The target was a nucleotidyltransferase domain-containing protein from Cytophagia, possibly a single domain of it: MTDVQAIIELAKDKLVAVYHPLAIYLFGSYAWGEPNKYSDLDFMIIVNDEDELERPESYRGYEALFGLKMATDLLINRKSDFIKRSLHRSTLHYKIYKEGIKLYGDI

The starting binder was an antibody Fv: VH: QVQLQQSGPELEKPGASVKISCKASGYSFIYSIMNWVKQSHGKSLEWIGLIRAGNDITSYNQKFRGKATLTVDKSSSTAYMDLLSLTSEDSAVYFCARSDLMDLGLAYWGSGTPVTVSS VL: DIELTQSPAIMSASPGEKVTMTCSASSSVNNIHWYQQKSGTSPKRWIYDTSNLASGVPGRFSGSGSGNSYSLTISSVEAEDDATYYCQQVKDQISTFGSGTKVEIK

Backbone model:
Amino acid sequence: MTDVQAIIELAKDKLVAVYHPLAIYLFGSYAWGEPNKYSDLDFMIIVNDEDELERPESYRGYEALFGLKMATDLLINRKSDFIKRSLHRSTLHYKIYKEGIKLYGDI
Amino acid sequence: QVQLQQSGPELEKPGASVKISCKASGYSFIYSIMNWVKQSHGKSLEWIGLIRAGNDITSYNQKFRGKATLTVDKSSSTAYMDLLSLTSEDSAVYFCARSDLMDLGLAYWGSGTPVTVSS
Amino acid sequence: DIELTQSPAIMSASPGEKVTMTCSASSSVNNIHWYQQKSGTSPKRWIYDTSNLASGVPGRFSGSGSGNSYSLTISSVEAEDDATYYCQQVKDQISTFGSGTKVEIK
């Protein structure tokens, strides 16, 4: 078992604590591609439409992941935004919804 | 500790189908990239394909398209391979092997499932 | 598909000898993984990402290479190194194994 799985689980738990999200998806090379030692962990964090978010929305997430041994890329979407964009086959959101690995929750 | 437990030996007739299993333990199954590898007696290793347990994405060696079908059952942490329309050329040991998430090398191997196709 | 050509197919060596085997790719690859398989057993990951030894692999083993050309070297062979060694690549979600190098220790 590689340390990568443990790192992903740790990151997921920290992001849940920060955002109290509806769902978190892992996407990118660790979900559907060929990762290497320089690849980021890519997370889509889906929150309630009513949640208040500081700008930039990812700042508190990056702060919470400080010291994680892998680079991360955080996207935060409100549920309605994510669903709307995921209906279009050419979007990253469509690919995340269809081919992402759901780490937490449901939408 | 990661373990891959494969189903036992199979003896089948030509034209039949067989489904062999690979039960994973010791890690979260949603991260599994499960590969299947054929080794005929005295021959080299042949990669058949892979399946990603977290999203059901598959990739196949073109030689095995239409011969092998890969599936997973998340509730039992088990990967399956169906071999269709068996011939004597399908007689081999079949291994499951889990990729390392970082480098995609085959870090963990099952003990193999012998399949014998005879009249 | 990328072909991996391993050379030699079979070699003999006496304990203490240095051996080198090669894995040549038909087009450039990022990395090569190596597996050791003893008769009647499953393959074991031996070297990954071209040059990293898997856990428990003796320090007499080394791997190197880039692009199309990769090698596995055993600096001073021992009787327990009698096995077949396979190289593997992964590109575009397709994997290929080489045909193997059988090492016989006399």

The site comprised helical target residues, including Val4, Gln5, Ile8, Glu9, Tyr30 to Trp32 and Glu99, a strand running from Ile101 to Leu103, and loops bearing Met1, Asp3 and Gly33 to Lys37. Antibody residues are numbered sequentially along each chain.

Every structure and binding outcome here was computed, and none was measured. Each candidate carried a single substitution and was compared with the current lead, initially the starting Fv.

## Candidate 1: heavy-chain 30

Alanine was put in place of heavy-chain Ile30, which rested against target Ile101 from CDR-H1. What this did to predicted binding was weaken it greatly. Alanine only grazed Ile101, suggesting that a methyl group was too short to preserve the hydrophobic contact.

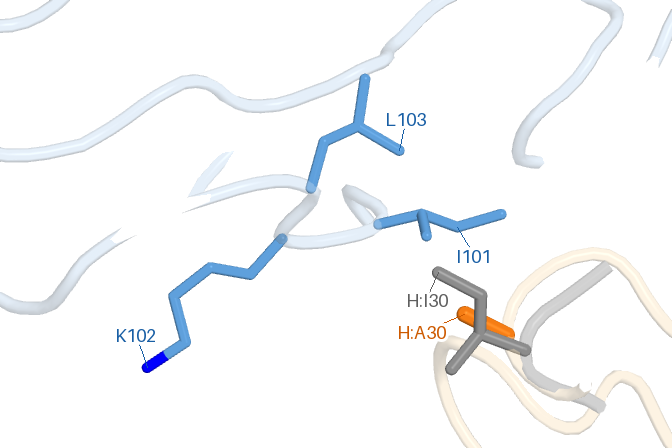
Alanine (orange) in place of heavy-chain Ile30 (gray), with target Ile101, Lys102 and Leu103 (blue). Only one of the repeated predictions is pictured each time, with dashes for its possible hydrogen bonds; only those that persist from model to model count as bonds in the text.

## Candidate 2: heavy-chain 55

Phenylalanine replaced heavy-chain Asn55, a CDR-H2 residue that hydrogen-bonded to the backbone of target Ala31 and Glu99 and lay against Glu99. The prediction was that this might render the binder far less potent. No reliable binding arrangement emerged, so the explanation is tentative: a bulky ring probably could not stand in for a small amide bonded to backbone.

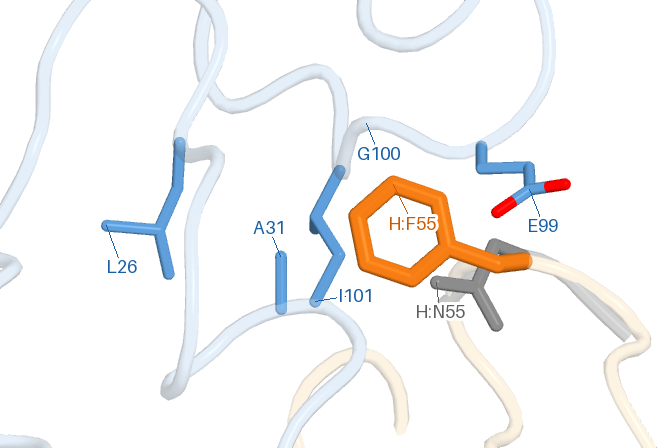
Phenylalanine in place of heavy-chain Asn55, overlaid on the earlier pose near target Ala31, Glu99 and Ile101.

## Candidate 3: heavy-chain 30

Tyrosine took the place of heavy-chain Ile30, the partner of target Ile101. With it, the modelled association seemed to deteriorate sharply. Tyrosine kept the Ile101 contact and added a hydrogen bond to the target Lys102 backbone, so the contacts did not explain the loss. Since alanine had also fared badly, isoleucine's size and shape may have mattered.

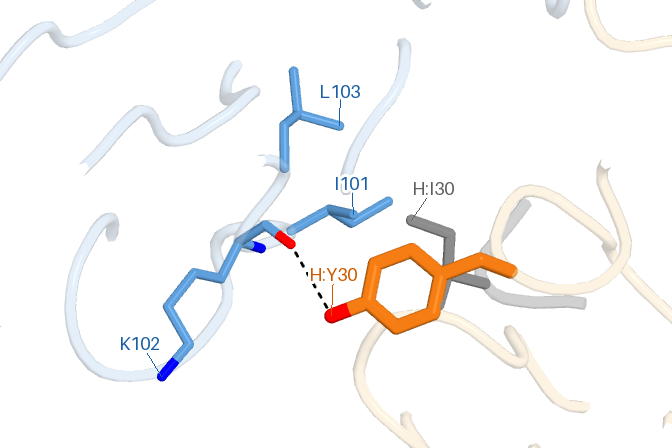
Tyrosine in place of heavy-chain Ile30, beside target Ile101, Lys102 and Leu103.

## Candidate 4: heavy-chain 52

Asparagine replaced heavy-chain Arg52, which leaned on target Trp32 from CDR-H2 and hydrogen-bonded to the Gly33 backbone. Were it adopted, the target was expected to be held much more weakly. Asparagine bonded to the target Ala31 backbone but lost both original contacts, probably for lack of reach.

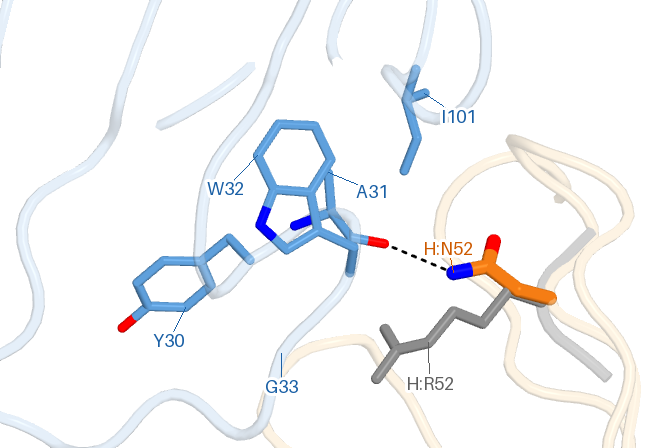
Asparagine in place of heavy-chain Arg52, near target Ala31, Trp32 and Gly33.

## Candidate 5: light-chain 92

Lysine replaced light-chain Asp92 in CDR-L3, whose backbone hydrogen-bonded to target Glu34 while its side chain brought a like charge nearby. What the reversal did to computed binding was leave it much as it was. The backbone bond survived and the charge conflict vanished, but no salt bridge formed. The repulsion had apparently cost little.

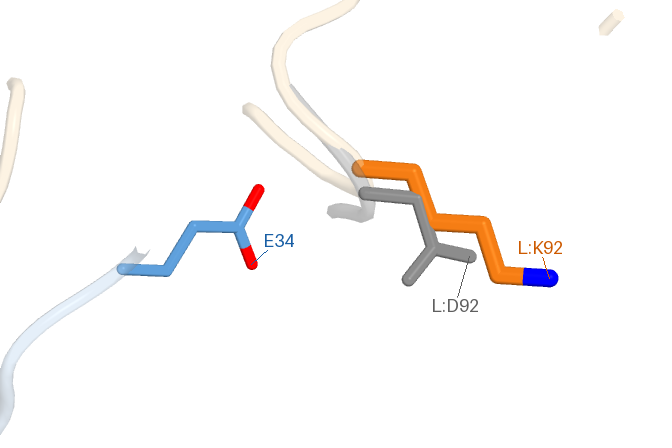
Lysine in place of light-chain Asp92, beside target Glu34.

## Candidate 6: heavy-chain 101

Valine was put in place of heavy-chain Leu101, which met target Val4 and Gln5 from CDR-H3. The model suggested this might make the binder less potent. Valine touched target Tyr30 instead, while heavy-chain Arg98 lost its hydrogen bond to target Gln5 and heavy-chain Leu104 left target Glu34. The shorter, branched side chain may have shifted how the loop sat.

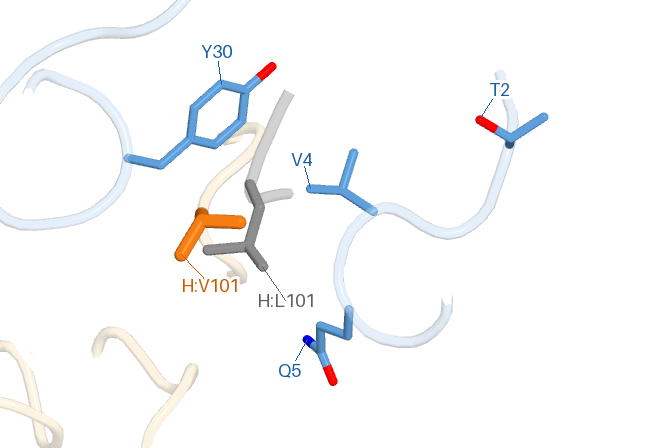
Valine in place of heavy-chain Leu101, near target Val4, Gln5 and Tyr30.

## Candidate 7: heavy-chain 55

Histidine replaced heavy-chain Asn55, the amide bonded to the backbone of target Ala31 and Glu99. With histidine, the predicted association seemed to deteriorate severely, and the binding arrangement was again uncertain. Histidine can form hydrogen bonds, so polarity alone appeared insufficient. The position probably needed asparagine's compact geometry.

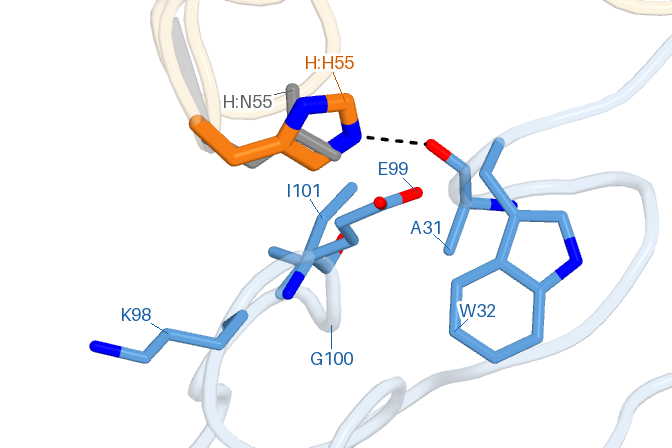
Histidine in place of heavy-chain Asn55, near target Ala31, Trp32 and Glu99.

## Candidate 8: heavy-chain 104

Methionine took the place of heavy-chain Leu104, a CDR-H3 residue lying against target Glu34 and Pro35. Were it adopted, the target was predicted to be held about as tightly. Methionine made no lasting contact, and light-chain Asp92 no longer sat close to the charge of Glu34. Either leucine contributed little or the two changes offset each other.

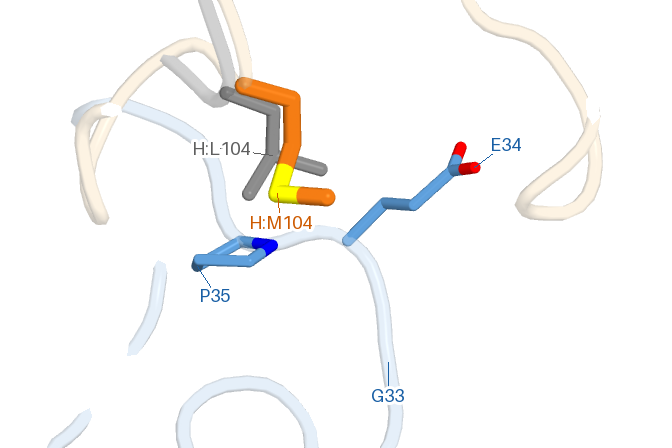
Methionine in place of heavy-chain Leu104, near target Gly33, Glu34 and Pro35.

## Candidate 9: heavy-chain 52

Methionine replaced heavy-chain Arg52, with its contact on target Trp32 and hydrogen bond to Gly33. What this did to modelled binding was weaken it. Methionine lay against both residues, and light-chain Gln93 gained a hydrogen bond to the Trp32 backbone, but the bond to Gly33 was gone. The loss was milder than with asparagine, suggesting that length supplied part of arginine's value and its polar tip supplied more.

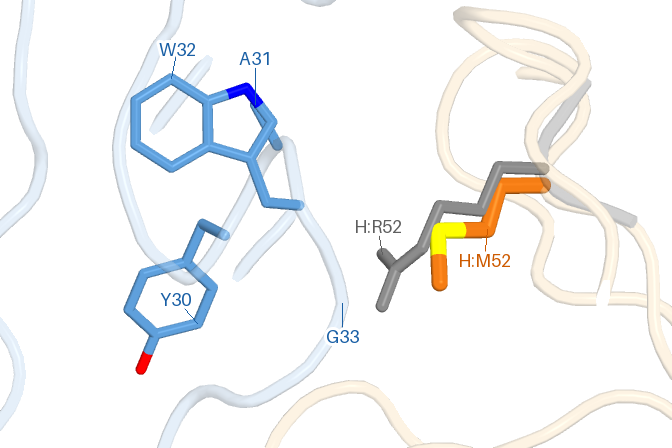
Methionine in place of heavy-chain Arg52, beside target Trp32 and Gly33.

## Candidate 10: heavy-chain 27

Glutamate replaced heavy-chain Tyr27, which touched target Gln5 from CDR-H1. By prediction, this left the binder about equally potent. Glutamate gave up Gln5 and sat near the like charge of target Asp3. The ring therefore seemed dispensable, and the repulsion may have been softened by water.

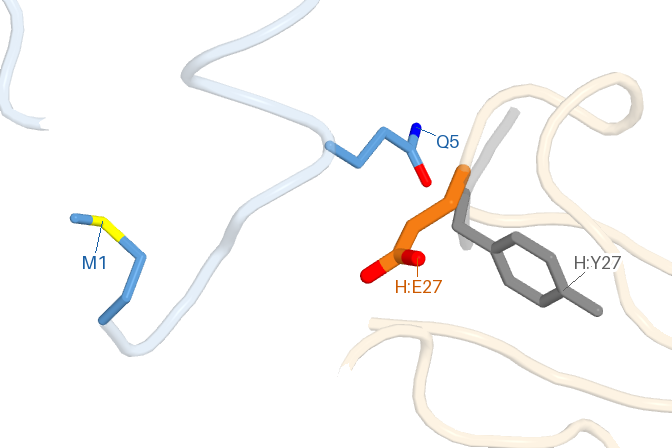
Glutamate in place of heavy-chain Tyr27, near target Met1 and Gln5.

## Candidate 11: heavy-chain 26

Arginine was put in place of heavy-chain Gly26, a CDR-H1 residue with no consistent target contact. With it, the computed association seemed to hold. Arginine found no partner either, and its charge presumably did little without one.

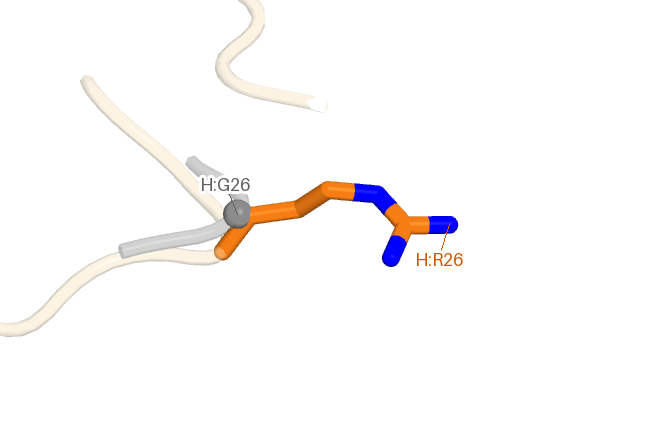
Arginine in place of heavy-chain Gly26, with no target residue near enough to draw.

## Candidate 12: light-chain 92

Glycine replaced light-chain Asp92, the acidic neighbor of target Glu34. Were it adopted, the target was expected to be held about equally tightly. The hydrogen bond to Glu34 persisted without any side chain, suggesting that the backbone did the useful work here.

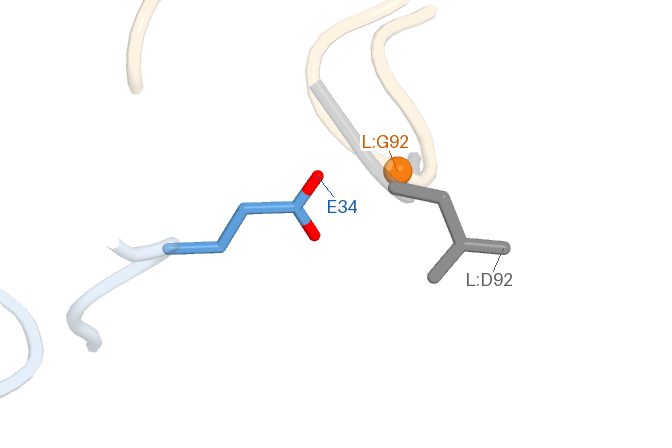
Glycine in place of light-chain Asp92, beside target Glu34.

## Candidate 13: heavy-chain 57

Phenylalanine took the place of heavy-chain Ile57, which rested on target Glu99 from CDR-H2. What it did to predicted binding was weaken it. Although larger, the ring kept no stable contact, perhaps because its flat shape could not settle where the branched side chain had.

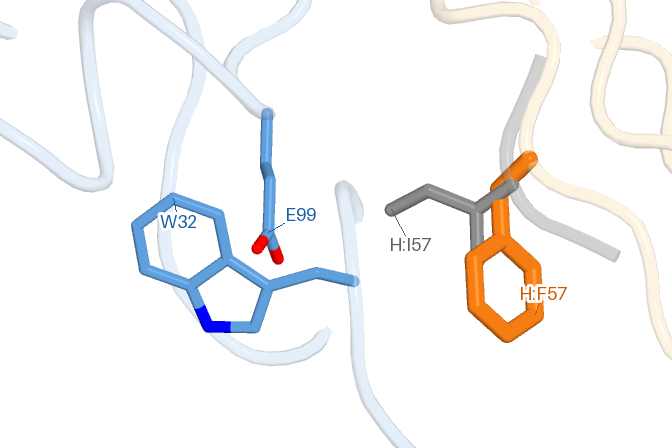
Phenylalanine in place of heavy-chain Ile57, near target Trp32 and Glu99.

## Candidate 14: heavy-chain 27

Arginine replaced heavy-chain Tyr27, the ring against target Gln5. The prediction was that this might render the binder more potent, and the candidate became the current lead. Arginine formed a salt bridge with target Asp3, the likeliest source of the gain, since glutamate had brought none. Heavy-chain CDR-H3 contacts also shifted: Met102 gained target Asn36, Leu101 lost target Val4, and Leu104 lost target Glu34.

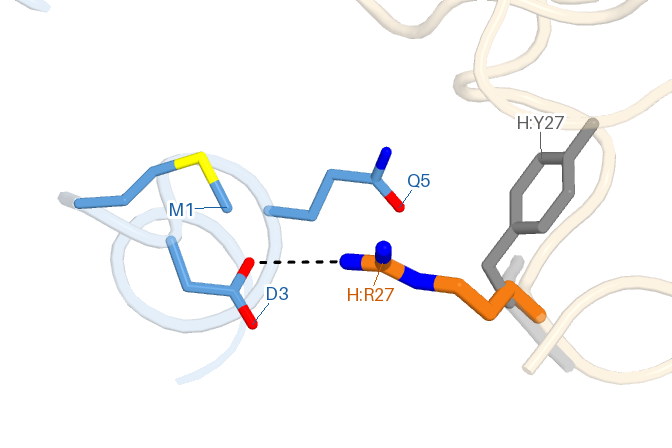
Arginine in place of heavy-chain Tyr27, near target Met1, Asp3 and Gln5.

## Candidate 15: heavy-chain 31

On the Arg27 lead, histidine replaced heavy-chain Tyr31, a CDR-H1 residue that touched target Gln5, Ile8, Glu9 and Leu103 and hydrogen-bonded to Glu9. With histidine, the modelled association seemed to deteriorate greatly. The hydrogen bond remained, as did contact with Gln5 and Ile8, but packing against Glu9 and Leu103 disappeared, and heavy-chain Met102 lost target Asn36. The smaller, more polar ring probably could not span helix and strand.

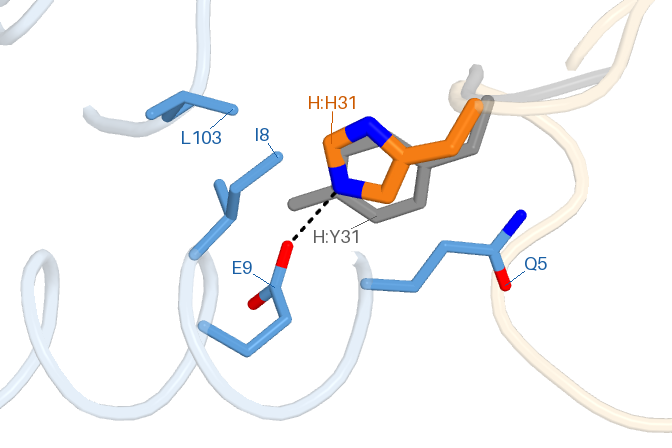
Histidine in place of heavy-chain Tyr31, among target Gln5, Ile8, Glu9 and Leu103.

## Candidate 16: heavy-chain 102

Leucine was put in place of heavy-chain Met102, which in the current lead met target Val4, Tyr30 and Asn36 from CDR-H3. Were it adopted, the target was predicted to be held more tightly, so it was carried forward alongside Arg27. Leucine kept those partners and added target Lys37. Its branched, less flexible side chain may have filled the space more snugly.

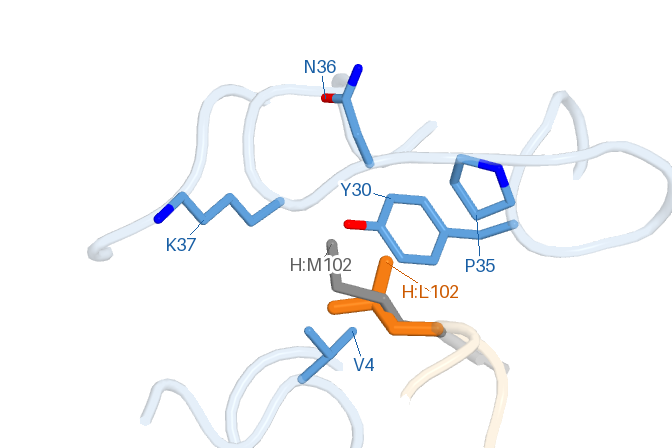
Leucine in place of heavy-chain Met102, among target Val4, Tyr30, Asn36 and Lys37.

## Candidate 17: light-chain 92

Glutamate replaced light-chain Asp92, still bonded through its backbone to target Glu34. What this did to expected binding was leave it essentially unchanged. The bond stayed and the like charges were no longer close. As with lysine and glycine, the side chain seemed to matter little.

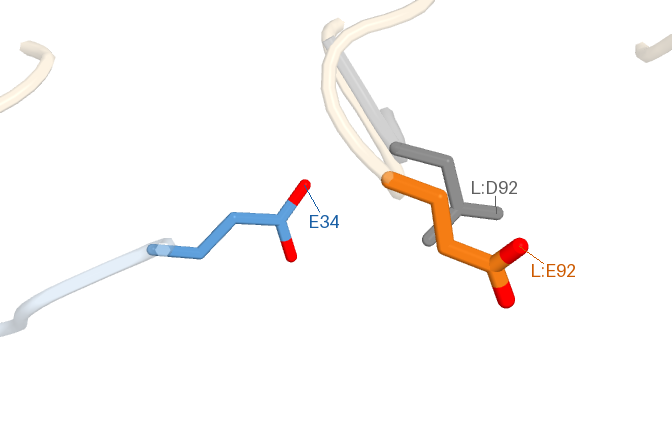
Glutamate in place of light-chain Asp92, beside target Glu34.

## Candidate 18: light-chain 48

Lysine replaced light-chain Tyr48, a framework residue that just brushed target Met1. The model suggested this might render the binder less potent. Lysine made no sustained contact, and heavy-chain Leu101 lost its contact with target Tyr30. So faint an original contact hardly explained the loss, and the tyrosine may instead have supported CDR-H3.

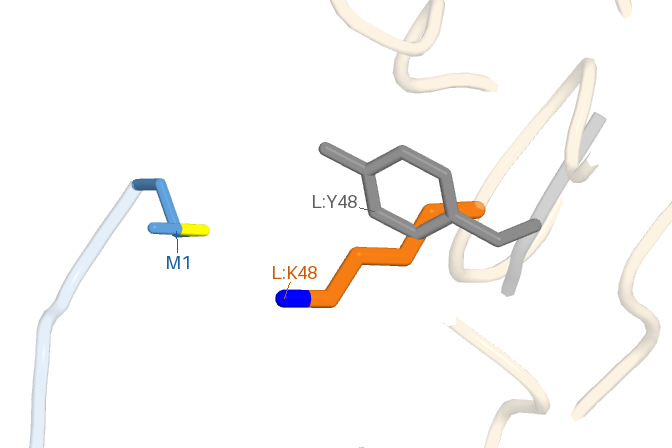
Lysine in place of light-chain Tyr48, near target Met1.

## The resulting design

The best design carried two heavy-chain substitutions, arginine in place of Tyr27 and leucine in place of Met102. Its interface was modelled with confidence, and its predicted binding was far better than that of the starting Fv.

Its sequence was: VH: QVQLQQSGPELEKPGASVKISCKASGRSFIYSIMNWVKQSHGKSLEWIGLIRAGNDITSYNQKFRGKATLTVDKSSSTAYMDLLSLTSEDSAVYFCARSDLLDLGLAYWGSGTPVTVSS VL: DIELTQSPAIMSASPGEKVTMTCSASSSVNNIHWYQQKSGTSPKRWIYDTSNLASGVPGRFSGSGSGNSYSLTISSVEAEDDATYYCQQVKDQISTFGSGTKVEIK

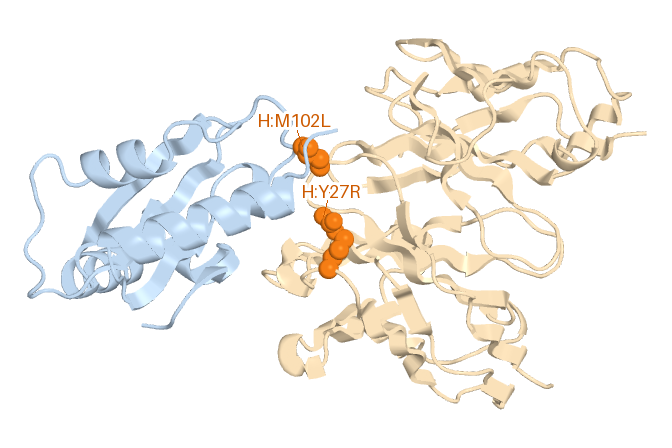
The final complex, with the target pale blue, the binder pale orange and the substituted side chains as orange spheres.

## What the target wanted

The predictions favored a core of closely fitting heavy-chain residues: Ile30 against target Ile101, Tyr31 spanning target Gln5, Ile8, Glu9 and Leu103, the long Arg52 reaching the target Gly33 backbone, and the compact Asn55 bonding to the backbone of target Ala31 and Glu99. They also favored branched aliphatic side chains at heavy-chain 57, against target Trp32 and Glu99, and leucines at heavy-chain 101 and 102, which together covered target Val4, Tyr30, Asn36 and Lys37. A positive charge helped at heavy-chain 27, where it could pair with target Asp3, but not at neighboring 26.

Light-chain 92 and 93 met target Glu34 through their backbones, and 92 tolerated every side chain tried. The predictions argued against shrinking heavy-chain 30, 31, 52 or 101, putting rings at heavy-chain 30, 55 or 57, removing the polar tip of heavy-chain Arg52, and exchanging light-chain Tyr48 for lysine.